The target is a universal stress protein from Eubacteriales.

Target sequence: MNVKKILVPVDGSETSKNAAAQAVQLARKCGSEITFLIVVELKSDIAFTHTSGTIIKDEYYSVVSTMIDLKTKRDTKTLDELVESLDCSDLKTEKTLLVGDASHQIVETAEQGKFDMIIMGHRGMNPIKRFFLGSVAKKVIEDAPCSVLVIK

Starting binder sequence: KYRLRITLRLTEIIVPGKPTEYRARIIFELLEEDDDDPSDPIEEYTYSGTYTNKPLEEVLDKMVDAYEELFAKFEAKLAELQ

Predicted starting complex, target first:
Amino acid sequence: MNVKKILVPVDGSETSKNAAAQAVQLARKCGSEITFLIVVELKSDIAFTHTSGTIIKDEYYSVVSTMIDLKTKRDTKTLDELVESLDCSDLKTEKTLLVGDASHQIVETAEQGKFDMIIMGHRGMNPIKRFFLGSVAKKVIEDAPCSVLVIK
Amino acid sequence: KYRLRITLRLTEIIVPGKPTEYRARIIFELLEEDDDDPSDPIEEYTYSGTYTNKPLEEVLDKMVDAYEELFAKFEAKLAELQ
């Protein structure tokens, strides 16, 4: 398998950290570039009538608030610390922040960027549910345009 | 009846031996309310920017400005649809 581009969704969980670490190891072996991806959930799909400009303003402020959070580096600090901990300075890497629906944005990113593989963590779960995939991982497996490796 | 989908993308590109690059994109998609397949929006408004050796704060300020400009275009389209 010729793996040139690897997409790694992360959320700061231990399983996502493990997935990122394994992706770095694979990238070194294959000479791959890695994109680390964090998705900040935003309800961006709103229904409105022709006269409902007020509804649009609520969405506008939610996006501005998200940009303000990015300016304080609150969401990007977790990603920066993870990537630094992985010691991947010898690799071509990208750190992408997306705002939107997680599974949709992961699949769309993989398609548009022509990624060869998605490596992602299994969502954390209580002991009784430890064998079920998280809802994001399940949808990504179903819809992804490429191979998906799920790290437990 | 309509839906607005907003996507923001901010990518930091790190290549050994090269300055840090940011790529920013904002997409507004105007969709019909009952369209569950968004592959064909009524209108699409986009912003794309590439920033080399710039601090993140400056990039984010530019994205806020671009967002406001796209929002104005979207509002003008809404007036047209009435």

Nothing described here was measured; every structure and every effect on binding is a computed prediction.

The first variant carried I14->H in the binder's first strand. The starting design could not be placed on the target with confidence, so I14 had no assignable partners. In silico, the variant's affinity improved over that of the starting design. H14 lay against target S89 and hydrogen-bonded to its backbone, while its own backbone paired with target T93. A polar ring that can reach an exposed loop backbone, as isoleucine cannot, probably helped fix the strand's register. This variant became the template, the best design so far and the basis for further replacements.

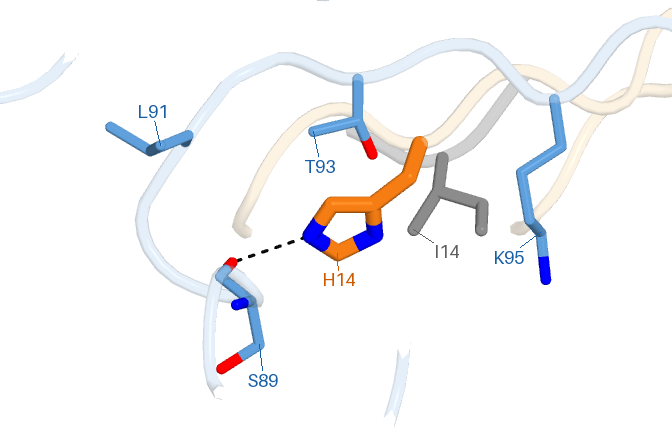
I14->H beside target S89, L91, T93 and K95, with the old side chain in gray, the new one in orange and target residues in blue. Dashes in these pictures mark polar contacts in a single prediction; only those that persist from model to model count as bonds in the text.

L4->A shortened a first-strand residue that had rested on target I46 and paired with its backbone. As a result, predicted affinity was neither gained nor lost. A4 only grazed target F48 and T49, and binder Y2 and L30 lost their hold on F48. The contacts did not explain why these losses cost so little. The template kept L4.

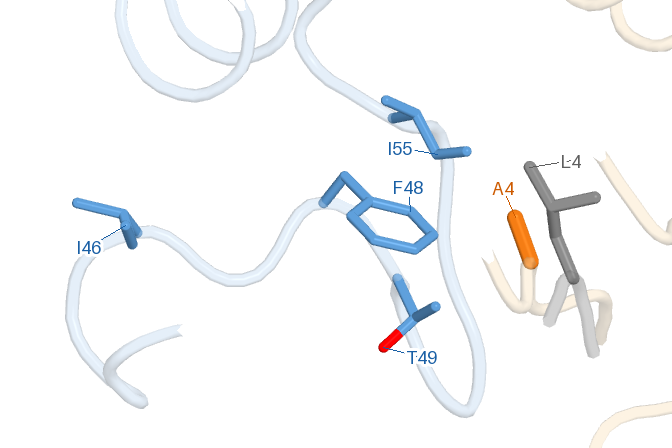
L4->A near target I46, F48, T49 and I55.

H14->I, F74->V and Q82->N were made together. H14 had engaged target S89 and T93, F74 in the binder's helix had lain against target F48 and I55, and Q82 at the chain's end had brushed target H50. Modelled affinity afterward stood below that of the template, and the binder no longer had a reliable placement. The return to isoleucine was a plausible cause, given the starting design's behavior, but the other replacements may have contributed. None was kept.

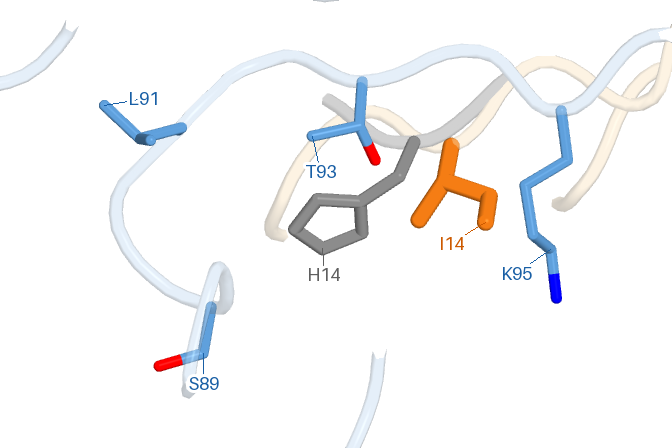
H14->I among target S89, L91, T93 and K95.

L8->I altered a first-strand residue that had touched target M67 and V99 and formed a backbone hydrogen bond with V99. Given this replacement, the variant was expected to equal the template in binding the target. I8 preserved those interactions, although binder L4 slipped off target I46. The site apparently accepted either isomer, and L8 stayed.

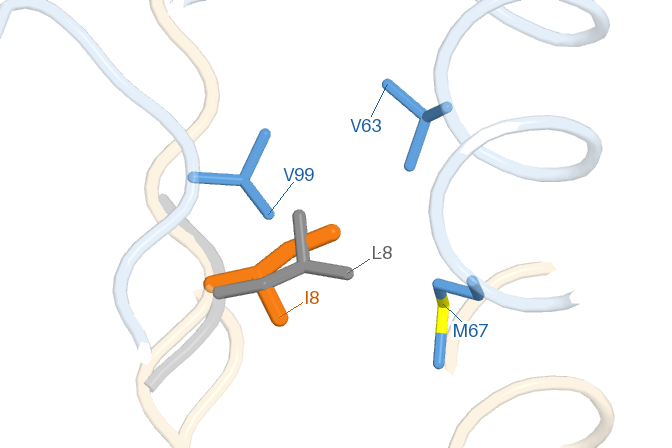
L8->I near target V63, M67 and V99.

V15->Y placed a large aromatic group in the loop after the first strand, where valine had leaned on target K92. The variant's computed affinity declined relative to the template. Y15 still met K92, but binder H14 lost its hydrogen bond and packing with target S89, and binder L4 left target I46. The bulky ring probably disturbed its neighbor's fit while finding no new partner. V15 was retained.

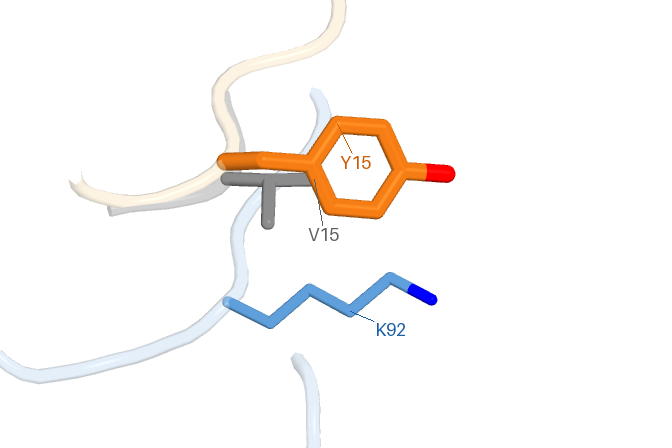
V15->Y beside target K92.

F74->Y added a hydroxyl to the helix residue that had rested on target F48 and I55. Predicted affinity neither rose nor fell as a result. Y74 moved to target I56, while binder L4 and L30 parted from target I46 and F48, respectively. One hydrophobic arrangement seemed to have been traded for another of similar worth, and the template was unchanged.

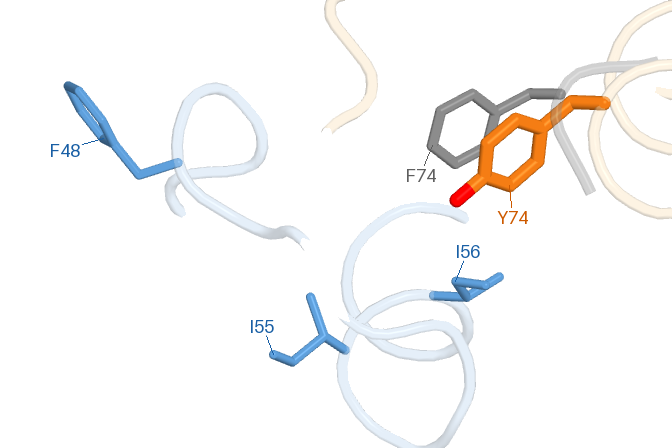
F74->Y near target F48, I55 and I56.

I13->T changed a first-strand residue that had lain against target E94. Computed affinity after the replacement stood above that of the template. T13 kept the contact and added a hydrogen bond to E94, though binder L4 lost target I46. Threonine retains the beta-branched shape that favors a strand, and its hydroxyl probably suited the carboxylate better than a hydrocarbon had. The variant became the template.

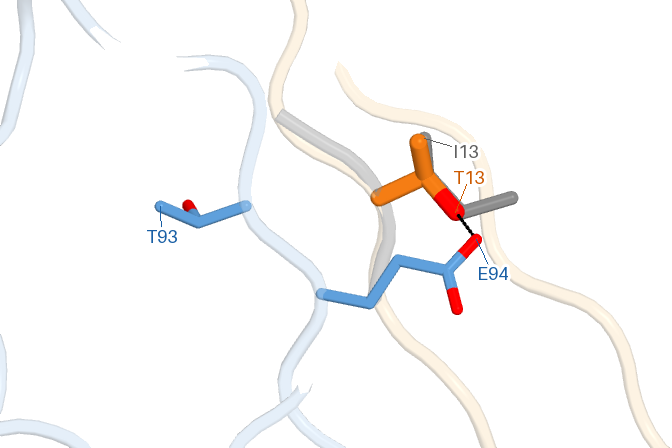
I13->T beside target T93 and E94.

Y2->W enlarged a residue near the start of the first strand, which had paired with the backbone of target F48 and touched both F48 and H50. The variant was expected to match the template in binding. W2 made only glancing contact with H50, while binder Y67 gained a hydrogen bond to the backbone of target Y60. That gain may have offset the loss. Y2 remained.

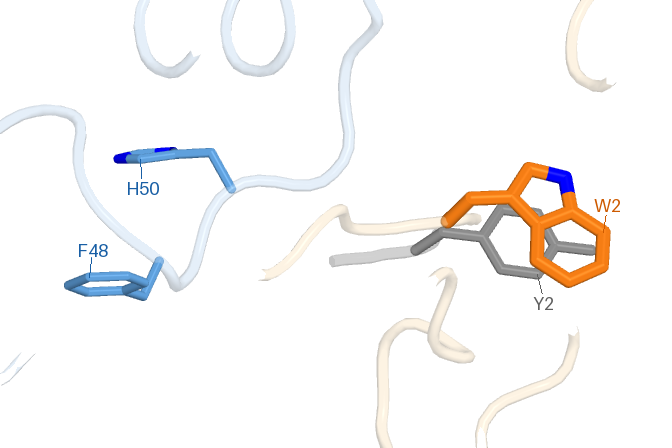
Y2->W near target F48 and H50.

E75->D shortened an acidic helix residue that had only just reached target K57. In silico, affinity was on par with the template. D75 formed a salt bridge with K57, but exposed ion pairs often repay little more than the cost of displacing water, which may explain the lack of benefit. The replacement was not adopted.

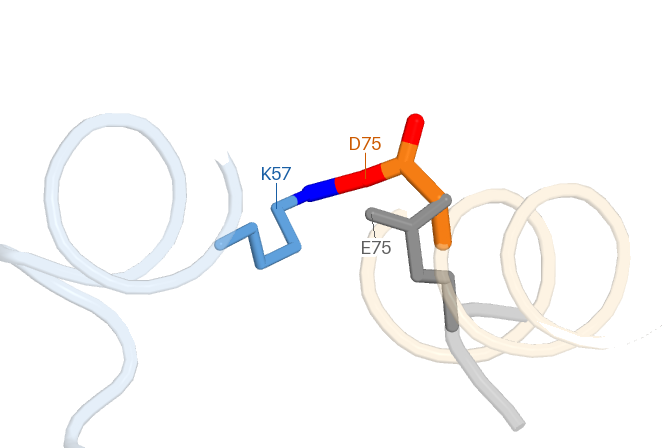
E75->D beside target K57.

T11->K put a long, positively charged side chain in the first strand, where threonine had touched target E94 and hydrogen-bonded to target T96. As a result, a great deal of predicted affinity was lost, and the model could no longer settle on a binding mode. Although lysine might have paired with E94, the site seemed to depend on threonine's short-range hydrogen bond and strand-favoring shape. T11 was kept.

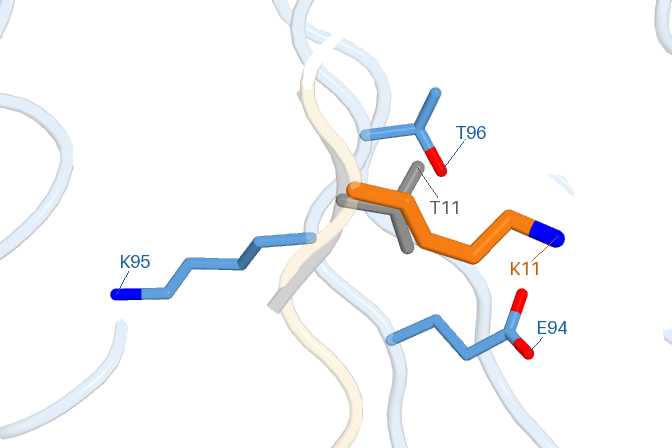
T11->K near target E94, K95 and T96.

L8->V trimmed the residue that met target M67 and V99. Modelled affinity stood level with that of the template. V8 kept both contacts and the backbone bond to V99, and the backbone of binder I6 gained a hydrogen bond to target S44. As with isoleucine, the exact aliphatic shape appeared to matter little, and the template again kept leucine.

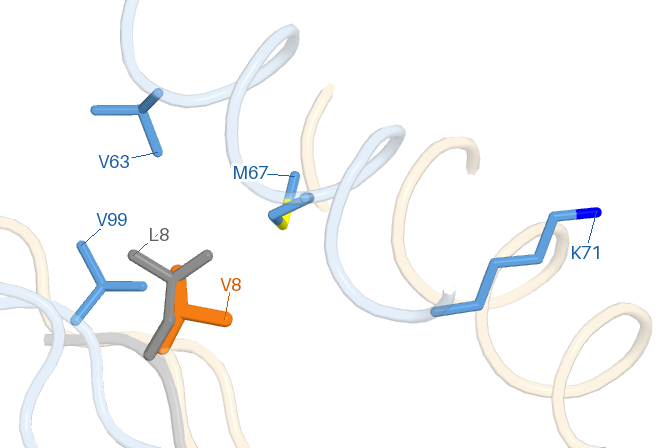
L8->V near target V63, M67, K71 and V99.

R25->H changed a residue in the binder's second strand that had no lasting contact with the target. Given this replacement, the variant was expected to bind about as well as the template. H25 likewise found no steady partner, consistent with a position outside the interface. R25 stayed.

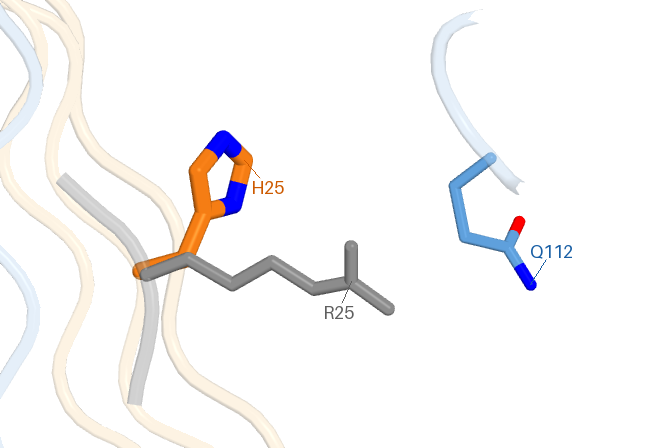
R25->H shown with target Q112.

P16->Q replaced the loop proline that had sat against target D90 and L91. In silico, affinity declined steeply relative to the template, and the binder's position became uncertain. A long, flexible, polar side chain was probably a poor substitute for a compact nonpolar one at this loop-to-loop contact. The variant was set aside.

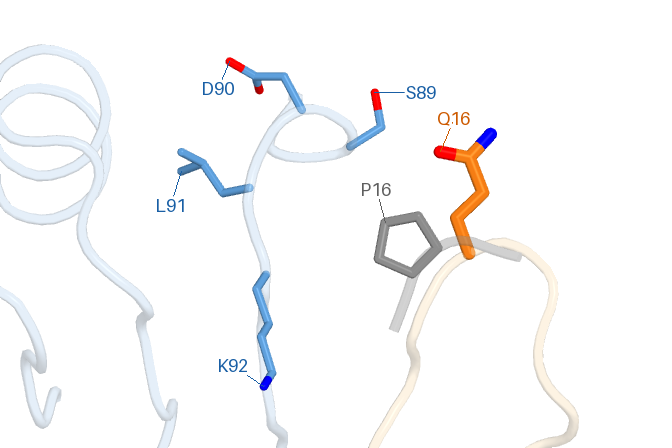
P16->Q near target S89, D90, L91 and K92.

H14->S removed the ring that had lain against target S89 and hydrogen-bonded to its backbone. Predicted affinity was lost as a result. S14 maintained the backbone pairing with target T93 but neither interaction with S89. Taken with the isoleucine result, this suggested that the position needed both polarity and reach. H14 was retained.

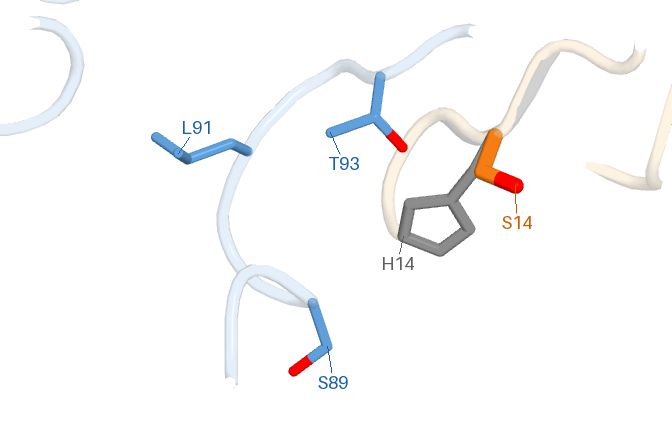
H14->S near target S89, L91 and T93.

T7->L and L8->H in the first strand were combined with Y67->F in the helix. T7 had skimmed target L98, V99 and Q105, L8 had met target M67 and V99, and Y67 had rested on target Y60, V63 and V64. Computed affinity after these replacements stood above that of the template. L7 had no steady partner, H8 touched target I68 and V99 while keeping the backbone bond, and F67 lay against target Y61, S65 and I68.

Elsewhere, binder L56 and V64 reached target T76 and D69, respectively, and binder E75 came near the like-charged target D58. Binder R9 lost a hydrogen bond to target T109, and binder F71 left target Y60. The binder's helix seemed to have found a better seat along the target's helix, but no single replacement could be credited. All three entered the template.

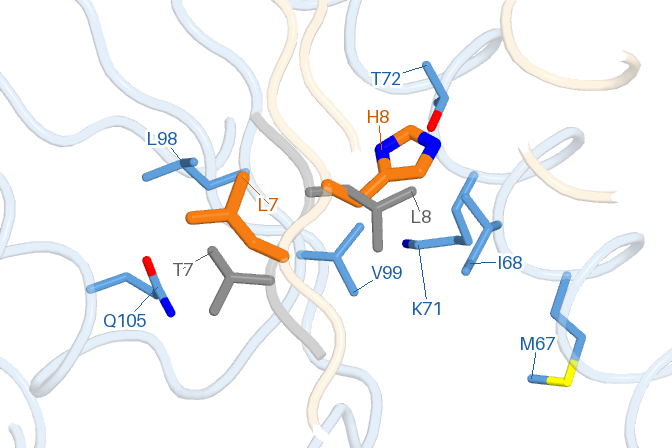
T7->L and L8->H near target M67, I68, K71, T72, L98, V99 and Q105.

V64->K introduced a positive charge in the binder's helix, where valine had touched target D69. Given this replacement, the variant was expected to surpass the template in binding. K64 kept that contact and formed a salt bridge with D69, which probably outweighed its closeness to the like-charged target K73. Binder L4, F71 and F74 gained contacts with target F48, V64 and Y61, respectively, while binder R5, L56 and F67 lost theirs with target D45, T76 and Y61. This repacking may also have contributed. The variant became the template.

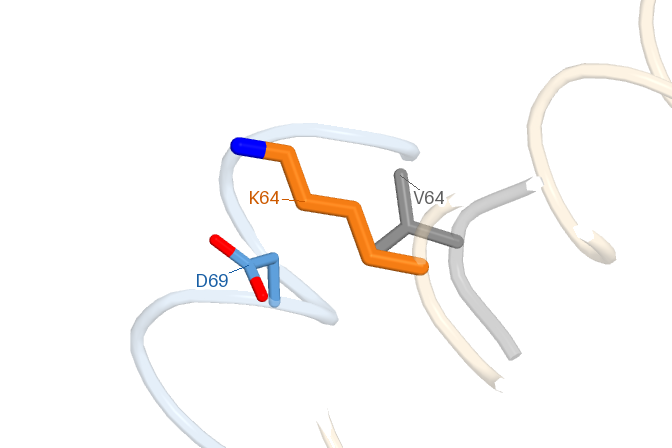
V64->K beside target D69.

P16->V exchanged the proline that lay against target D90 and L91 for a small branched residue. In silico, affinity was on par with the template. V16 touched only D90. Since valine was tolerated where glutamine had not been, albeit in an earlier template, compact nonpolar character appeared to matter more than the proline ring itself. P16 was kept.

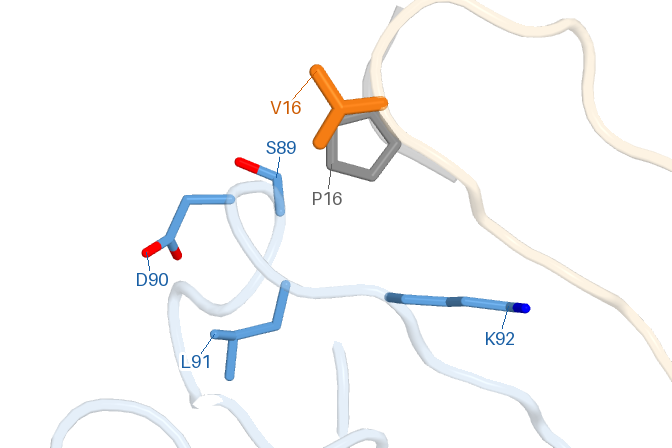
P16->V near target S89, D90, L91 and K92.

The best design overall carried T7->L, L8->H, I13->T, I14->H, V64->K and Y67->F. It had a confidently modelled interface and was predicted to bind far better than the starting design.

Final binder sequence: KYRLRILHRLTETHVPGKPTEYRARIIFELLEEDDDDPSDPIEEYTYSGTYTNKPLEEVLDKMKDAFEELFAKFEAKLAELQ

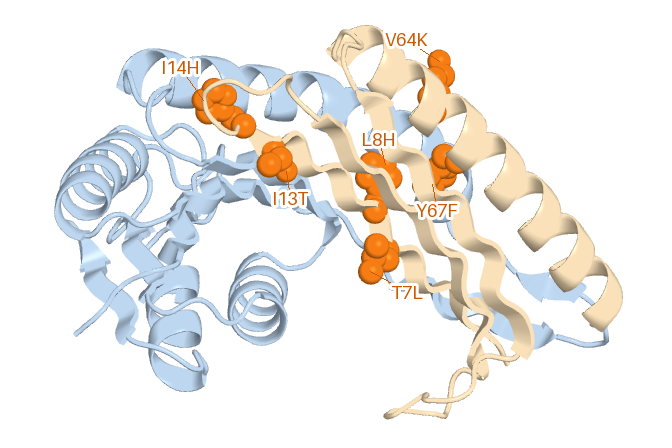
The final complex, with the target in pale blue, the binder in pale orange and the side chains that differ from the start as orange spheres.

The predictions favored a binder whose first strand paired with two stretches of target backbone: binder positions 2, 4 and 6 with target F48, I46 and S44, and positions 8, 10, 12 and 14 with target V99, L97, K95 and T93. Side-chain identity mattered most from binder position 11 into the following loop. Threonines at 11 and 13 supplied hydrogen bonds to target T96 and E94, histidine at 14 reached the backbone of target S89, and compact nonpolar residues at 15 and 16 fitted the target loop from D90 to K92.

On the binder's helix, the favored arrangement set lysine at 64 opposite target D69, with F67, F71, F74 and L78 covering a largely hydrophobic surface formed by target F48, I55, Y61, V64 and I68. Binder positions 2, 4, 8, 25, 74 and 75 tolerated the single replacements tried, without predicted gain. The predictions argued against lysine at 11, isoleucine or serine at 14, a bulky aromatic at 15 and glutamine at 16, with the heaviest penalties at 11 and 16.